# Reading a nanobody interface on a TetR family regulator

The surface this nanobody covered was a mostly helical patch on a TetR family transcriptional regulator from Actinomycetes. It combined aliphatic side chains and a glycine with an arginine, a lysine, a histidine and a few glutamates. The structures and binding outcomes here came from prediction and were not measured, so treat them as plausible estimates.

Target sequence: MSERIIPDPEPDPYEDVSAALRDEFSEVHPATTVTRCIEAAHYGALEVTGHAHPGLVERIARKHLEVLALVASERG

Starting nanobody: EVQLVESGGGLVQPGRSLTLSCAASGFTVKYYLTGWYRQAPGKQRELVAAIIVASTLYADSVKGRFTISRDNAKNSIYLQMNSLRPEDTALYYCAAESLFSDDEYWGQGTQVTVSS

Folding the sequences together gives this model.
């Protein structure tokens, strides 16, 4: 029986960022919102600095999630 | 030295418009989360609108009436307030928060009063 070798997937540069932000906002935002904010932060970092360093992406995404939480609390 | 200076507040009738301006010095607004907050007497300060790089966010109470914008050449942010209502009466603050650190700056505020 031949065994198929499947290479490991490329590392997700935002894996740790995503895990941290999903945990931090677990009672406020769904995981899909966290993912969308990370994607927006990726393009934002590119626009501001020309680079999407994960530390900057995390910082931008966190601030975006915090602002979203502020506007959501005003509904309630 | 870092400063945020708001202007453009005043007394206006319901249904009218105002433009608030916030001039920044000592830092570059492009690299900051910028926004407008407001506080009415006896209420907590609330977010009105924010710019996060290229994304804009609005409180539901102002969506469709207020527009936040940034002019990088003038190092300024603006709040265009249309269809003003008495409940928009508040002291309006400009704020900036660094994208690269926890530094945050606030202006002293400009009063907006919407009354008949």
């Amino acid at each position: 029986m031949s065994e198929r070798i499947i290479p490991d997937p490329e590392p997700d540069p935002y894996e740790d960022v995503s895990a941290a932000l999903r945990d931090e906002f677990s009672e406020v935002h769904p995981a899909t919102t966290v993912t969308r904010c990370i994607e927006a932060a990726h393009y934002g970092a590119l626009e501001v600095t020309g680079h999407a360093h994960p530390g900057l992406v995390e910082r931008i995404a966190r601030k975006h999630l915090e602002v979203l939480a502020l506007v959501a609390s005003e509904r309630g | 030295e870092v400063q945020l200076v708001e202007s453009g507040g005043g007394l206006v009738q319901p249904g009218r418009s105002l433009t608030l301006s916030c001039a920044a010095s000592g830092f570059t607004v492009k690299y900051y989360l910028t926004g407008w907050y407001r506080q009415a007497p006896g209420k907590q300060r609330e977010l009105v609108a924010a710019i996060i790089v290229a994304s804009t966010l609005y409180a539901d109470s102002v969506k469709g009436r207020f527009t936040i914008s940034r002019d990088n050449a003038k190092n300024s942010i603006y709040l265009q307030m249309n269809s003003l209502r008495p409940e928009d009466t508040a002291l309006y603050y400009c704020a900036a928060e660094s994208l690269f650190s926890d530094d945050e700056y606030w202006g002293q505020g400009t009063q907006v009063t919407v009354s008949s």

Numbering runs sequentially along each chain, without an antibody scheme, and every mutation is in the binder. In the starting model, CDR1 lay against target V48 and K63, while CDR2 covered target G44, H64, V67 and L68. CDR3 reached target T49 and L56 and formed salt bridges with R59 and K63. Each variant was compared with its parent, the best design up to that point.

## 1. K30->R

K30, in CDR1, only grazed target E47. According to the prediction, K30->R made the binder no better or worse at holding the target. The arginine formed a hydrogen bond to the E47 backbone, but such a bond may gain little over the bonds to water that it replaces. The parent stayed.

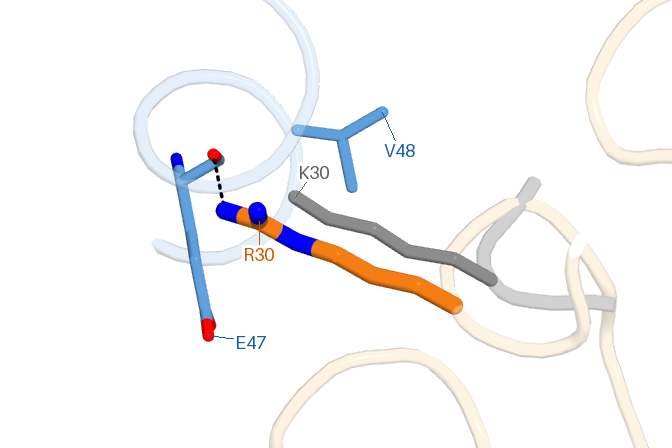
K30->R beside target E47 and V48, with the old side chain in gray, the new one in orange and target residues in blue. Throughout, dashed lines are the polar contacts of just the one model drawn; the text goes by what most predictions agree on, which may be fewer bonds.

## 2. T56->L and L57->E

In CDR2, T56 had no consistent contact with the target, while L57 rested against target V67 and L68. I'd call the pair a big winner for predicted binding, and it became the parent.

L56 still made no lasting contact. E57 kept V67 and L68 and also lay against target H64, forming a hydrogen bond with it. Glutamate's methylenes can cover nonpolar surface while its carboxylate reaches a polar partner, which plausibly suited this spot. Neither mutation was tried alone, so the credit belongs to the pair.

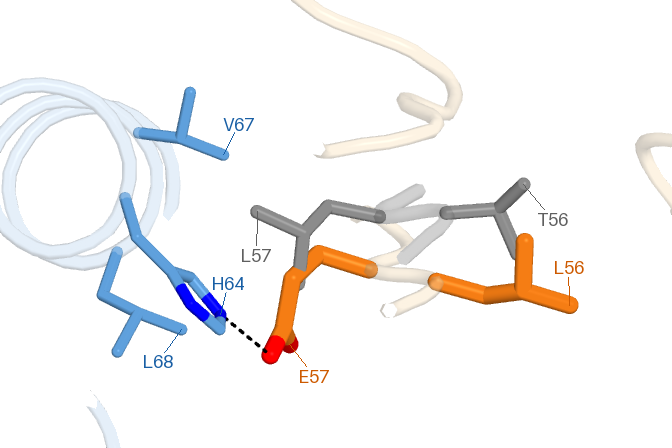
T56->L and L57->E with target H64, V67 and L68.

## 3. V53->T

In the parent, V53 of CDR2 sat against target G44, V48 and I60. Summary for V53->T: a predicted improvement, and it was carried forward.

Threonine kept G44 and I60 but let go of V48. Elsewhere, binder S98 gained a backbone hydrogen bond to target K63, while binder K30 and L99 eased away from target E47 and I60, respectively. Threonine has nearly valine's shape, so it probably preserved the fit against the glycine while its hydroxyl better suited a partly exposed site.

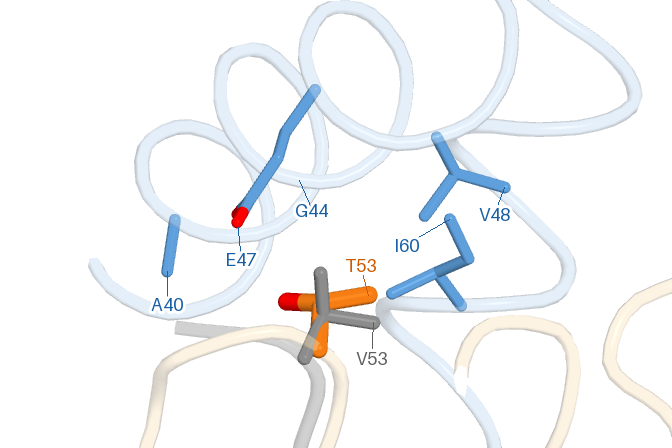
V53->T with target A40, G44, E47, V48 and I60.

## 4. A50->M and T53->N

Within CDR2, A50 touched target V67, and T53 touched target G44 and I60. This combination was likely a large setback, and it was dropped.

M50 still met V67, but N53 kept only G44. Binder S98 lost its backbone bond to target K63, and binder L99 settled against target I60. Methionine may have crowded a space sized for alanine, or asparagine may have fitted less well than threonine; this variant could not separate the two.

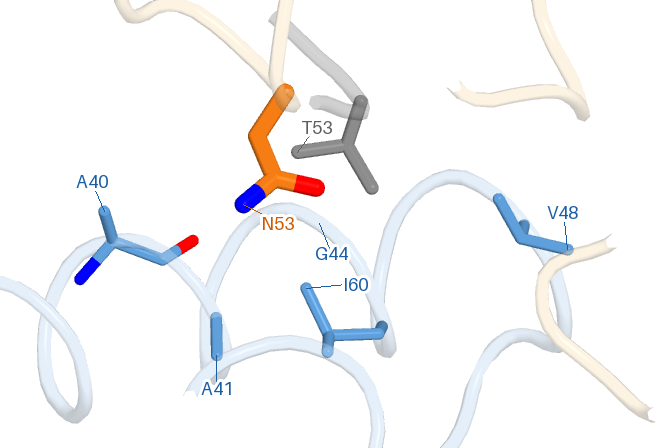
T53->N with target A40, A41, G44, V48 and I60.

## 5. L99->F

L99, in CDR3, lightly brushed target V48, L56, R59, I60 and K63. The prediction had L99->F holding the target about as well as the parent, so leucine stayed.

Phenylalanine leaned on I60 and K63 and made a backbone hydrogen bond to R59, while binder E97 lost its close packing with target K63. The site apparently had room for another large hydrophobic group, but the extra contacts brought no clear benefit.

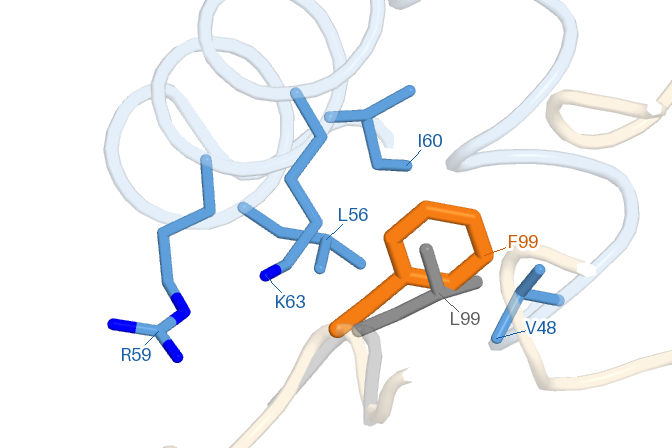
L99->F with target V48, L56, R59, I60 and K63.

## 6. L33->Y and I52->T

L33 in CDR1 contacted target K63 and V67, and I52 in CDR2 contacted target H64 and V67. I'd call this pair a heavy loser for predicted binding, and it was not kept.

The binder could no longer be placed reliably on the target, leaving no new contacts to interpret. A bulky tyrosine and a smaller, more polar threonine could each have disturbed the packing around V67, so neither can be singled out.

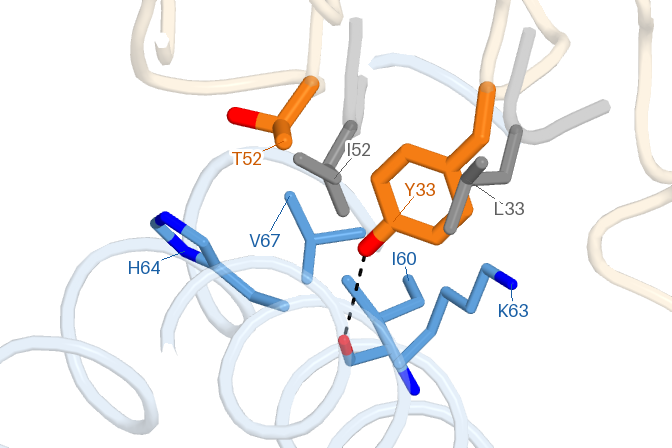
L33->Y and I52->T with target I60, K63, H64 and V67.

## 7. S98->E and S101->W

These CDR3 serines made backbone hydrogen bonds, S98 to target K63 and S101 to target R59. Summary for the pair: a predicted setback, which left the parent in place.

Both new residues merely skimmed R59, and both original bonds disappeared. Binder F100 left target T49 and gained a backbone bond to R59. New salt bridges joined binder D60 to target R75 and binder D102 to target K63. My reading is that the loop shifted into a less favorable arrangement: even backbone bonds can depend on the side chains that shape a loop.

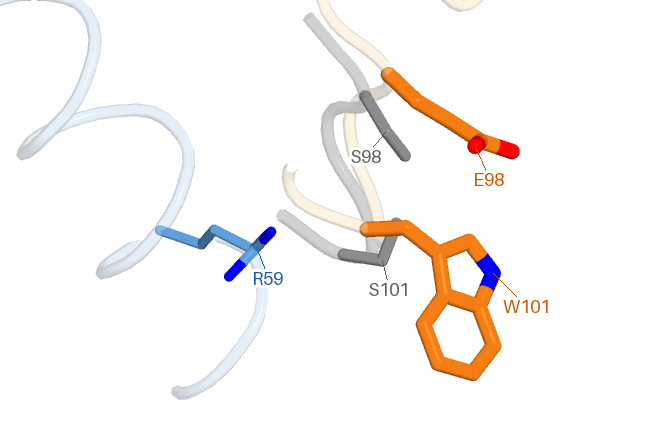
S98->E and S101->W with target R59.

## 8. L99->A

This mutation shortened the CDR3 leucine that sat loosely among target V48, L56, R59, I60 and K63. L99->A was likely a major setback, and leucine was retained.

No dependable binding arrangement emerged. The leucine's light contacts do not explain so large an effect. Its bulk may have supported the CDR3 conformation or kept water out of the interface, neither of which a methyl group would do well.

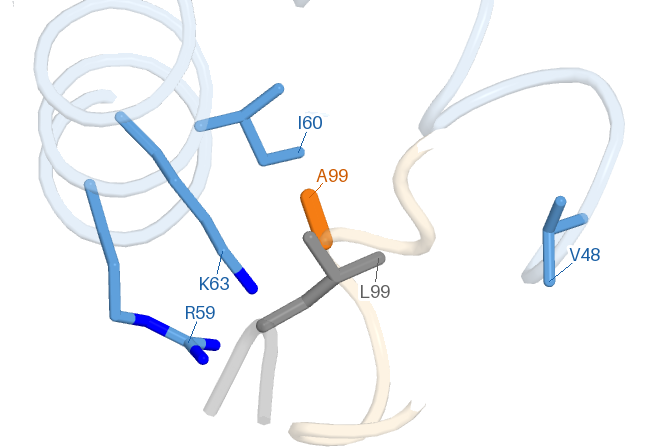
L99->A with target V48, R59, I60 and K63.

## 9. T53->Q

T53 of CDR2 nestled against target G44 and I60. According to the prediction, T53->Q made the binder much worse at holding the target, so threonine stayed.

Glutamine touched the same residues, and binder K30, E46 and D60 even picked up contacts with target E47, E74 and R75, respectively. Those contacts do not account for the loss. Taken with the valine, threonine and asparagine variants, the result suggested a preference for a compact, beta-branched side chain.

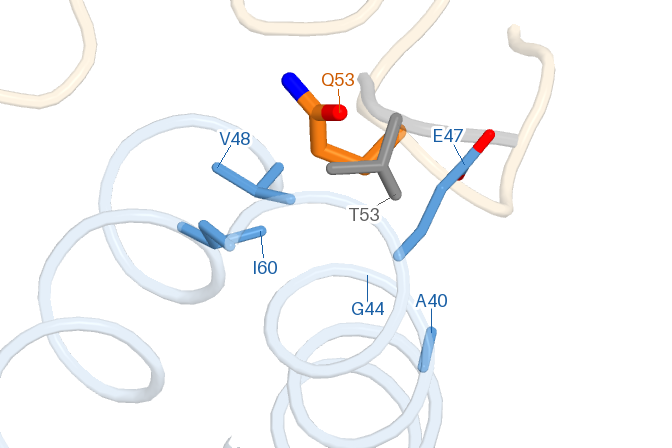
T53->Q with target A40, G44, E47, V48 and I60.

## 10. S101->E

S101 in CDR3 made a backbone hydrogen bond to target R59. I'd call S101->E neutral for predicted binding, and it was not adopted. Glutamate preserved that bond without forming a salt bridge to the arginine. The side chain probably contributed little here, and an opposite charge nearby did not guarantee an ion pair.

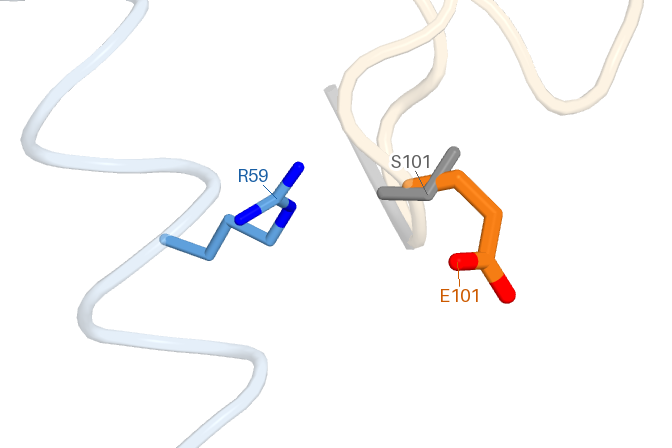
S101->E with target R59.

## 11. L33->I

The CDR1 leucine lay across target K63 and V67. Summary for L33->I: a neutral change in the prediction, with the parent retained.

Isoleucine kept K63 but lost V67, and the backbone bond from binder S98 to target K63 went too. A similarly sized aliphatic group was apparently enough beside the lysine's hydrocarbon stem.

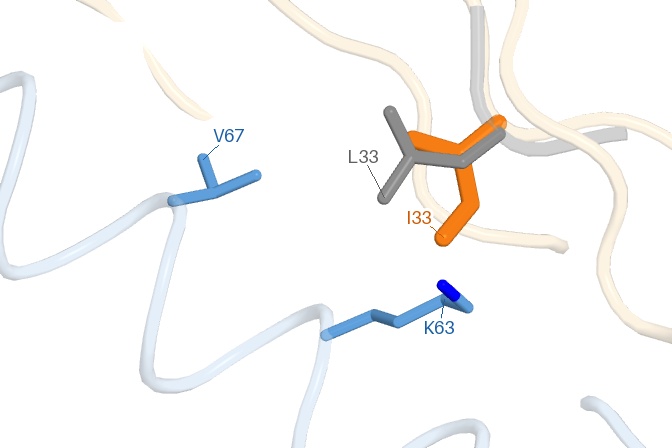
L33->I with target K63 and V67.

## 12. L33->D

Here an acid replaced the same leucine next to target K63 and V67. L33->D was likely a severe setback, and it was discarded.

Aspartate touched K63 without making a salt bridge and lost V67. Binder S98 lost its bond to K63, and target V48 traded contact with binder F100 for binder K30. Isoleucine had shed V67 and the S98 bond without a clear penalty, so the likelier cause was partial burial of an unpaired charge.

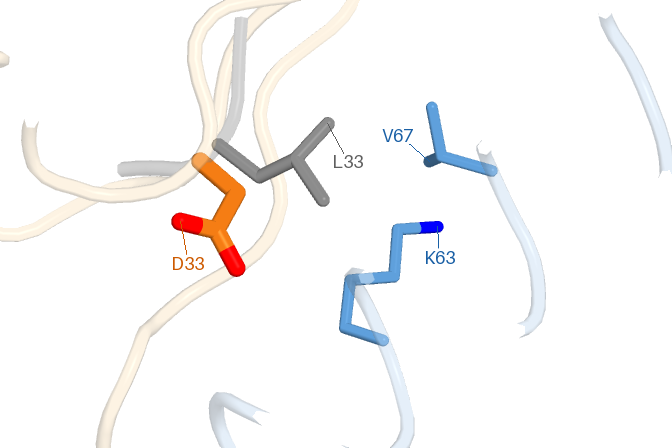
L33->D with target K63 and V67.

## 13. A54->G

A54 in CDR2 made only glancing contact with target E47. In the prediction, A54->G left the binder's hold about the same, and the parent stood. Glycine remained just within reach of E47, suggesting that the alanine methyl had done little at the interface.

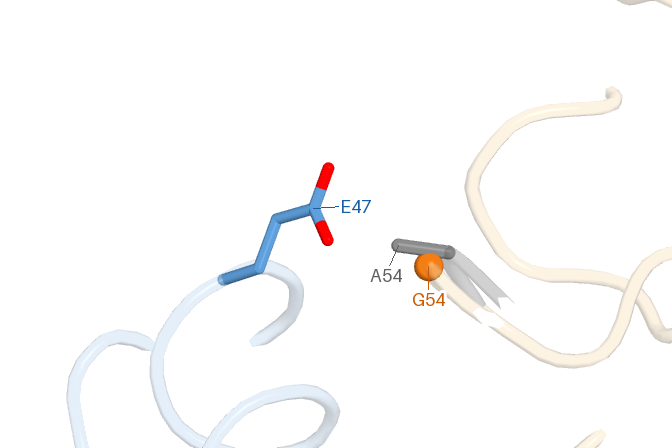
A54->G with target E47.

## 14. L99->Q

This variant put an amide on CDR3 where leucine had grazed target V48, L56, R59, I60 and K63. I'd call L99->Q a loser for predicted binding by a wide margin, and it went no further.

Glutamine contacted I60 and made a backbone hydrogen bond to R59. Binder D60 gained packing and a salt bridge with target R75, while binder S98 lost its bond to target K63. With leucine and phenylalanine comparable, and alanine and glutamine far behind, the position seemed to need both size and hydrophobicity.

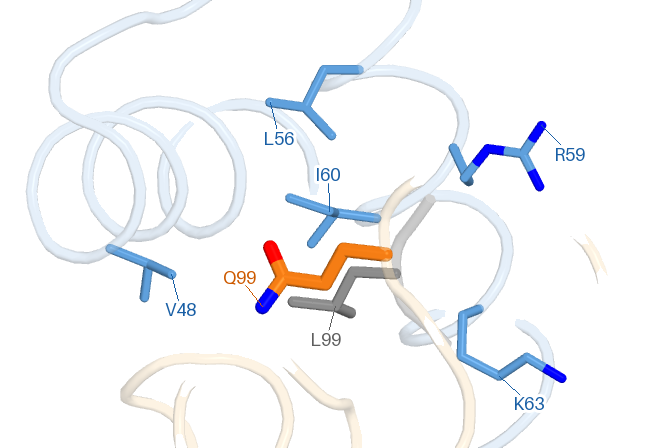
L99->Q with target V48, L56, R59, I60 and K63.

## 15. S55->N and F100->L

S55 in CDR2 hardly reached target A40 and H64, whereas F100 in CDR3 covered target V48, T49 and L56. Summary for the pair: no clear change in predicted binding, so neither was kept.

N55 settled against H64, L100 kept V48 and L56 but lost T49, and binder S98 lost its bond to target K63. Leucine may have covered enough of the nonpolar patch, although opposing effects of the two mutations could also have cancelled.

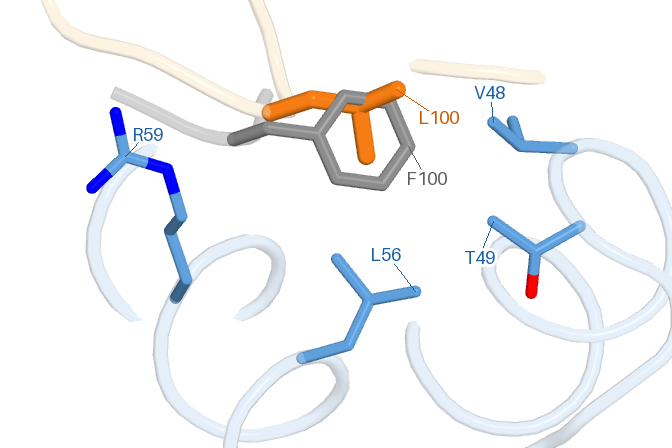
F100->L with target V48, T49, L56 and R59.

## 16. I52->L

I52 of CDR2 pressed against target H64 and V67. I52->L was likely a setback, and isoleucine stayed.

Leucine kept H64 but exchanged V67 for target I60 and K63. Because these side chains are isomers, shape is the probable explanation: moving the branch point seems to have directed the bulk away from a better fit against V67.

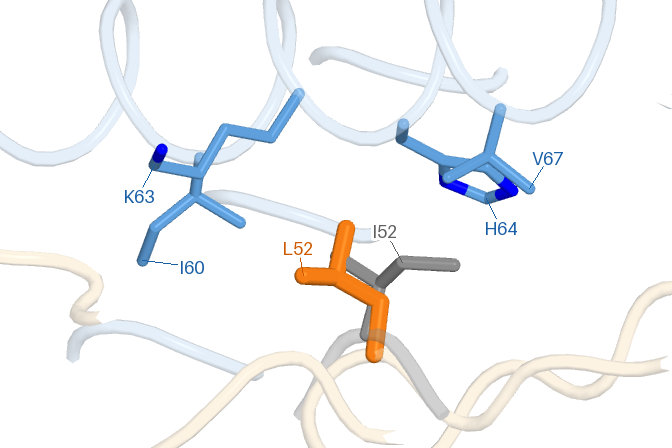
I52->L with target I60, K63, H64 and V67.

## 17. S55->I

S55 in CDR2 had only faint contact with target A40 and H64. According to the prediction, S55->I neither strengthened nor weakened the binder's hold, and serine remained.

Isoleucine made firmer contact with both, while binder E97 lost its packing against target K63. As in the asparagine variant, more contact brought no clear gain, so this was probably a permissive position.

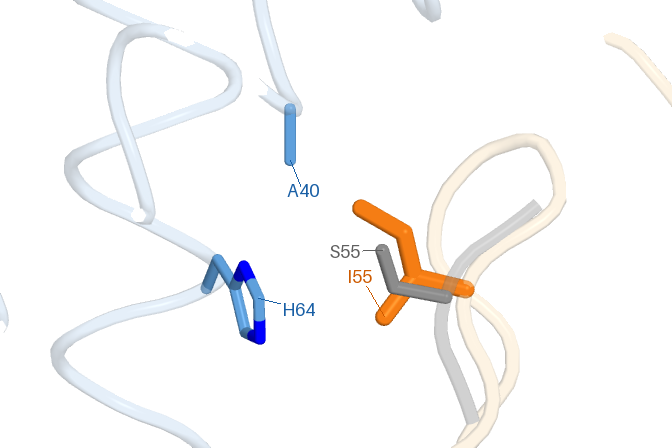
S55->I with target A40 and H64.

## The best design and what the target favors

The best design was variant 3, carrying V53->T, T56->L and L57->E. It was predicted to bind far better than the starting nanobody, with a confidently modelled interface.

Final nanobody: EVQLVESGGGLVQPGRSLTLSCAASGFTVKYYLTGWYRQAPGKQRELVAAIITASLEYADSVKGRFTISRDNAKNSIYLQMNSLRPEDTALYYCAAESLFSDDEYWGQGTQVTVSS

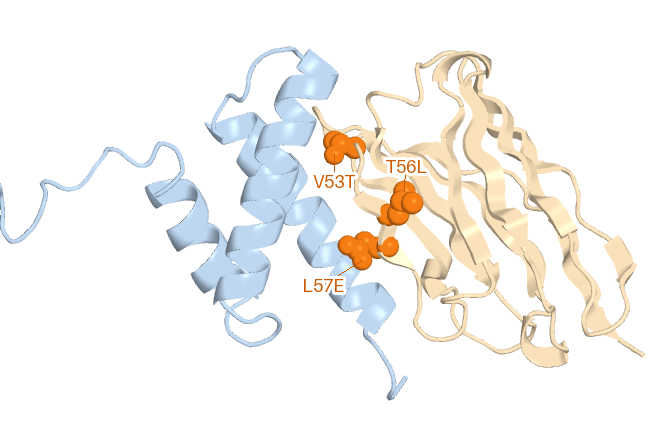
The final complex, with the target in pale blue, the binder in pale orange and side chains that differ from the start as orange spheres.

The predictions favored a nonpolar cluster around target V67, supplied by binder L33, L47, A50 and I52. Position 33 accepted leucine or isoleucine, while position 52 preferred isoleucine. Next to them, binder E57 combined packing with a hydrogen bond to target H64, though its benefit was seen only together with binder L56. Against target G44 and I60, compact threonine was the best residue tried at binder position 53.

In CDR3, the favored design paired binder E97 with target K63 and binder D102 with target R59, supported by backbone bonds from binder S98 and S101. Those salt bridges were never tested by mutation. Binder position 99 called for a large hydrophobic residue despite its light contacts, and binder Y31 and F100 covered the patch around target V48.

On the binder, the predictions argued against aspartate at 33, leucine at 52, glutamine at 53, and a small or polar residue at 99. They also disfavored the pairs A50->M with T53->N, L33->Y with I52->T, and S98->E with S101->W. The changes tried at 30, 54 and 55 made little difference, so the predictions favor preserving shape and hydrophobicity in the core over simply adding contacts.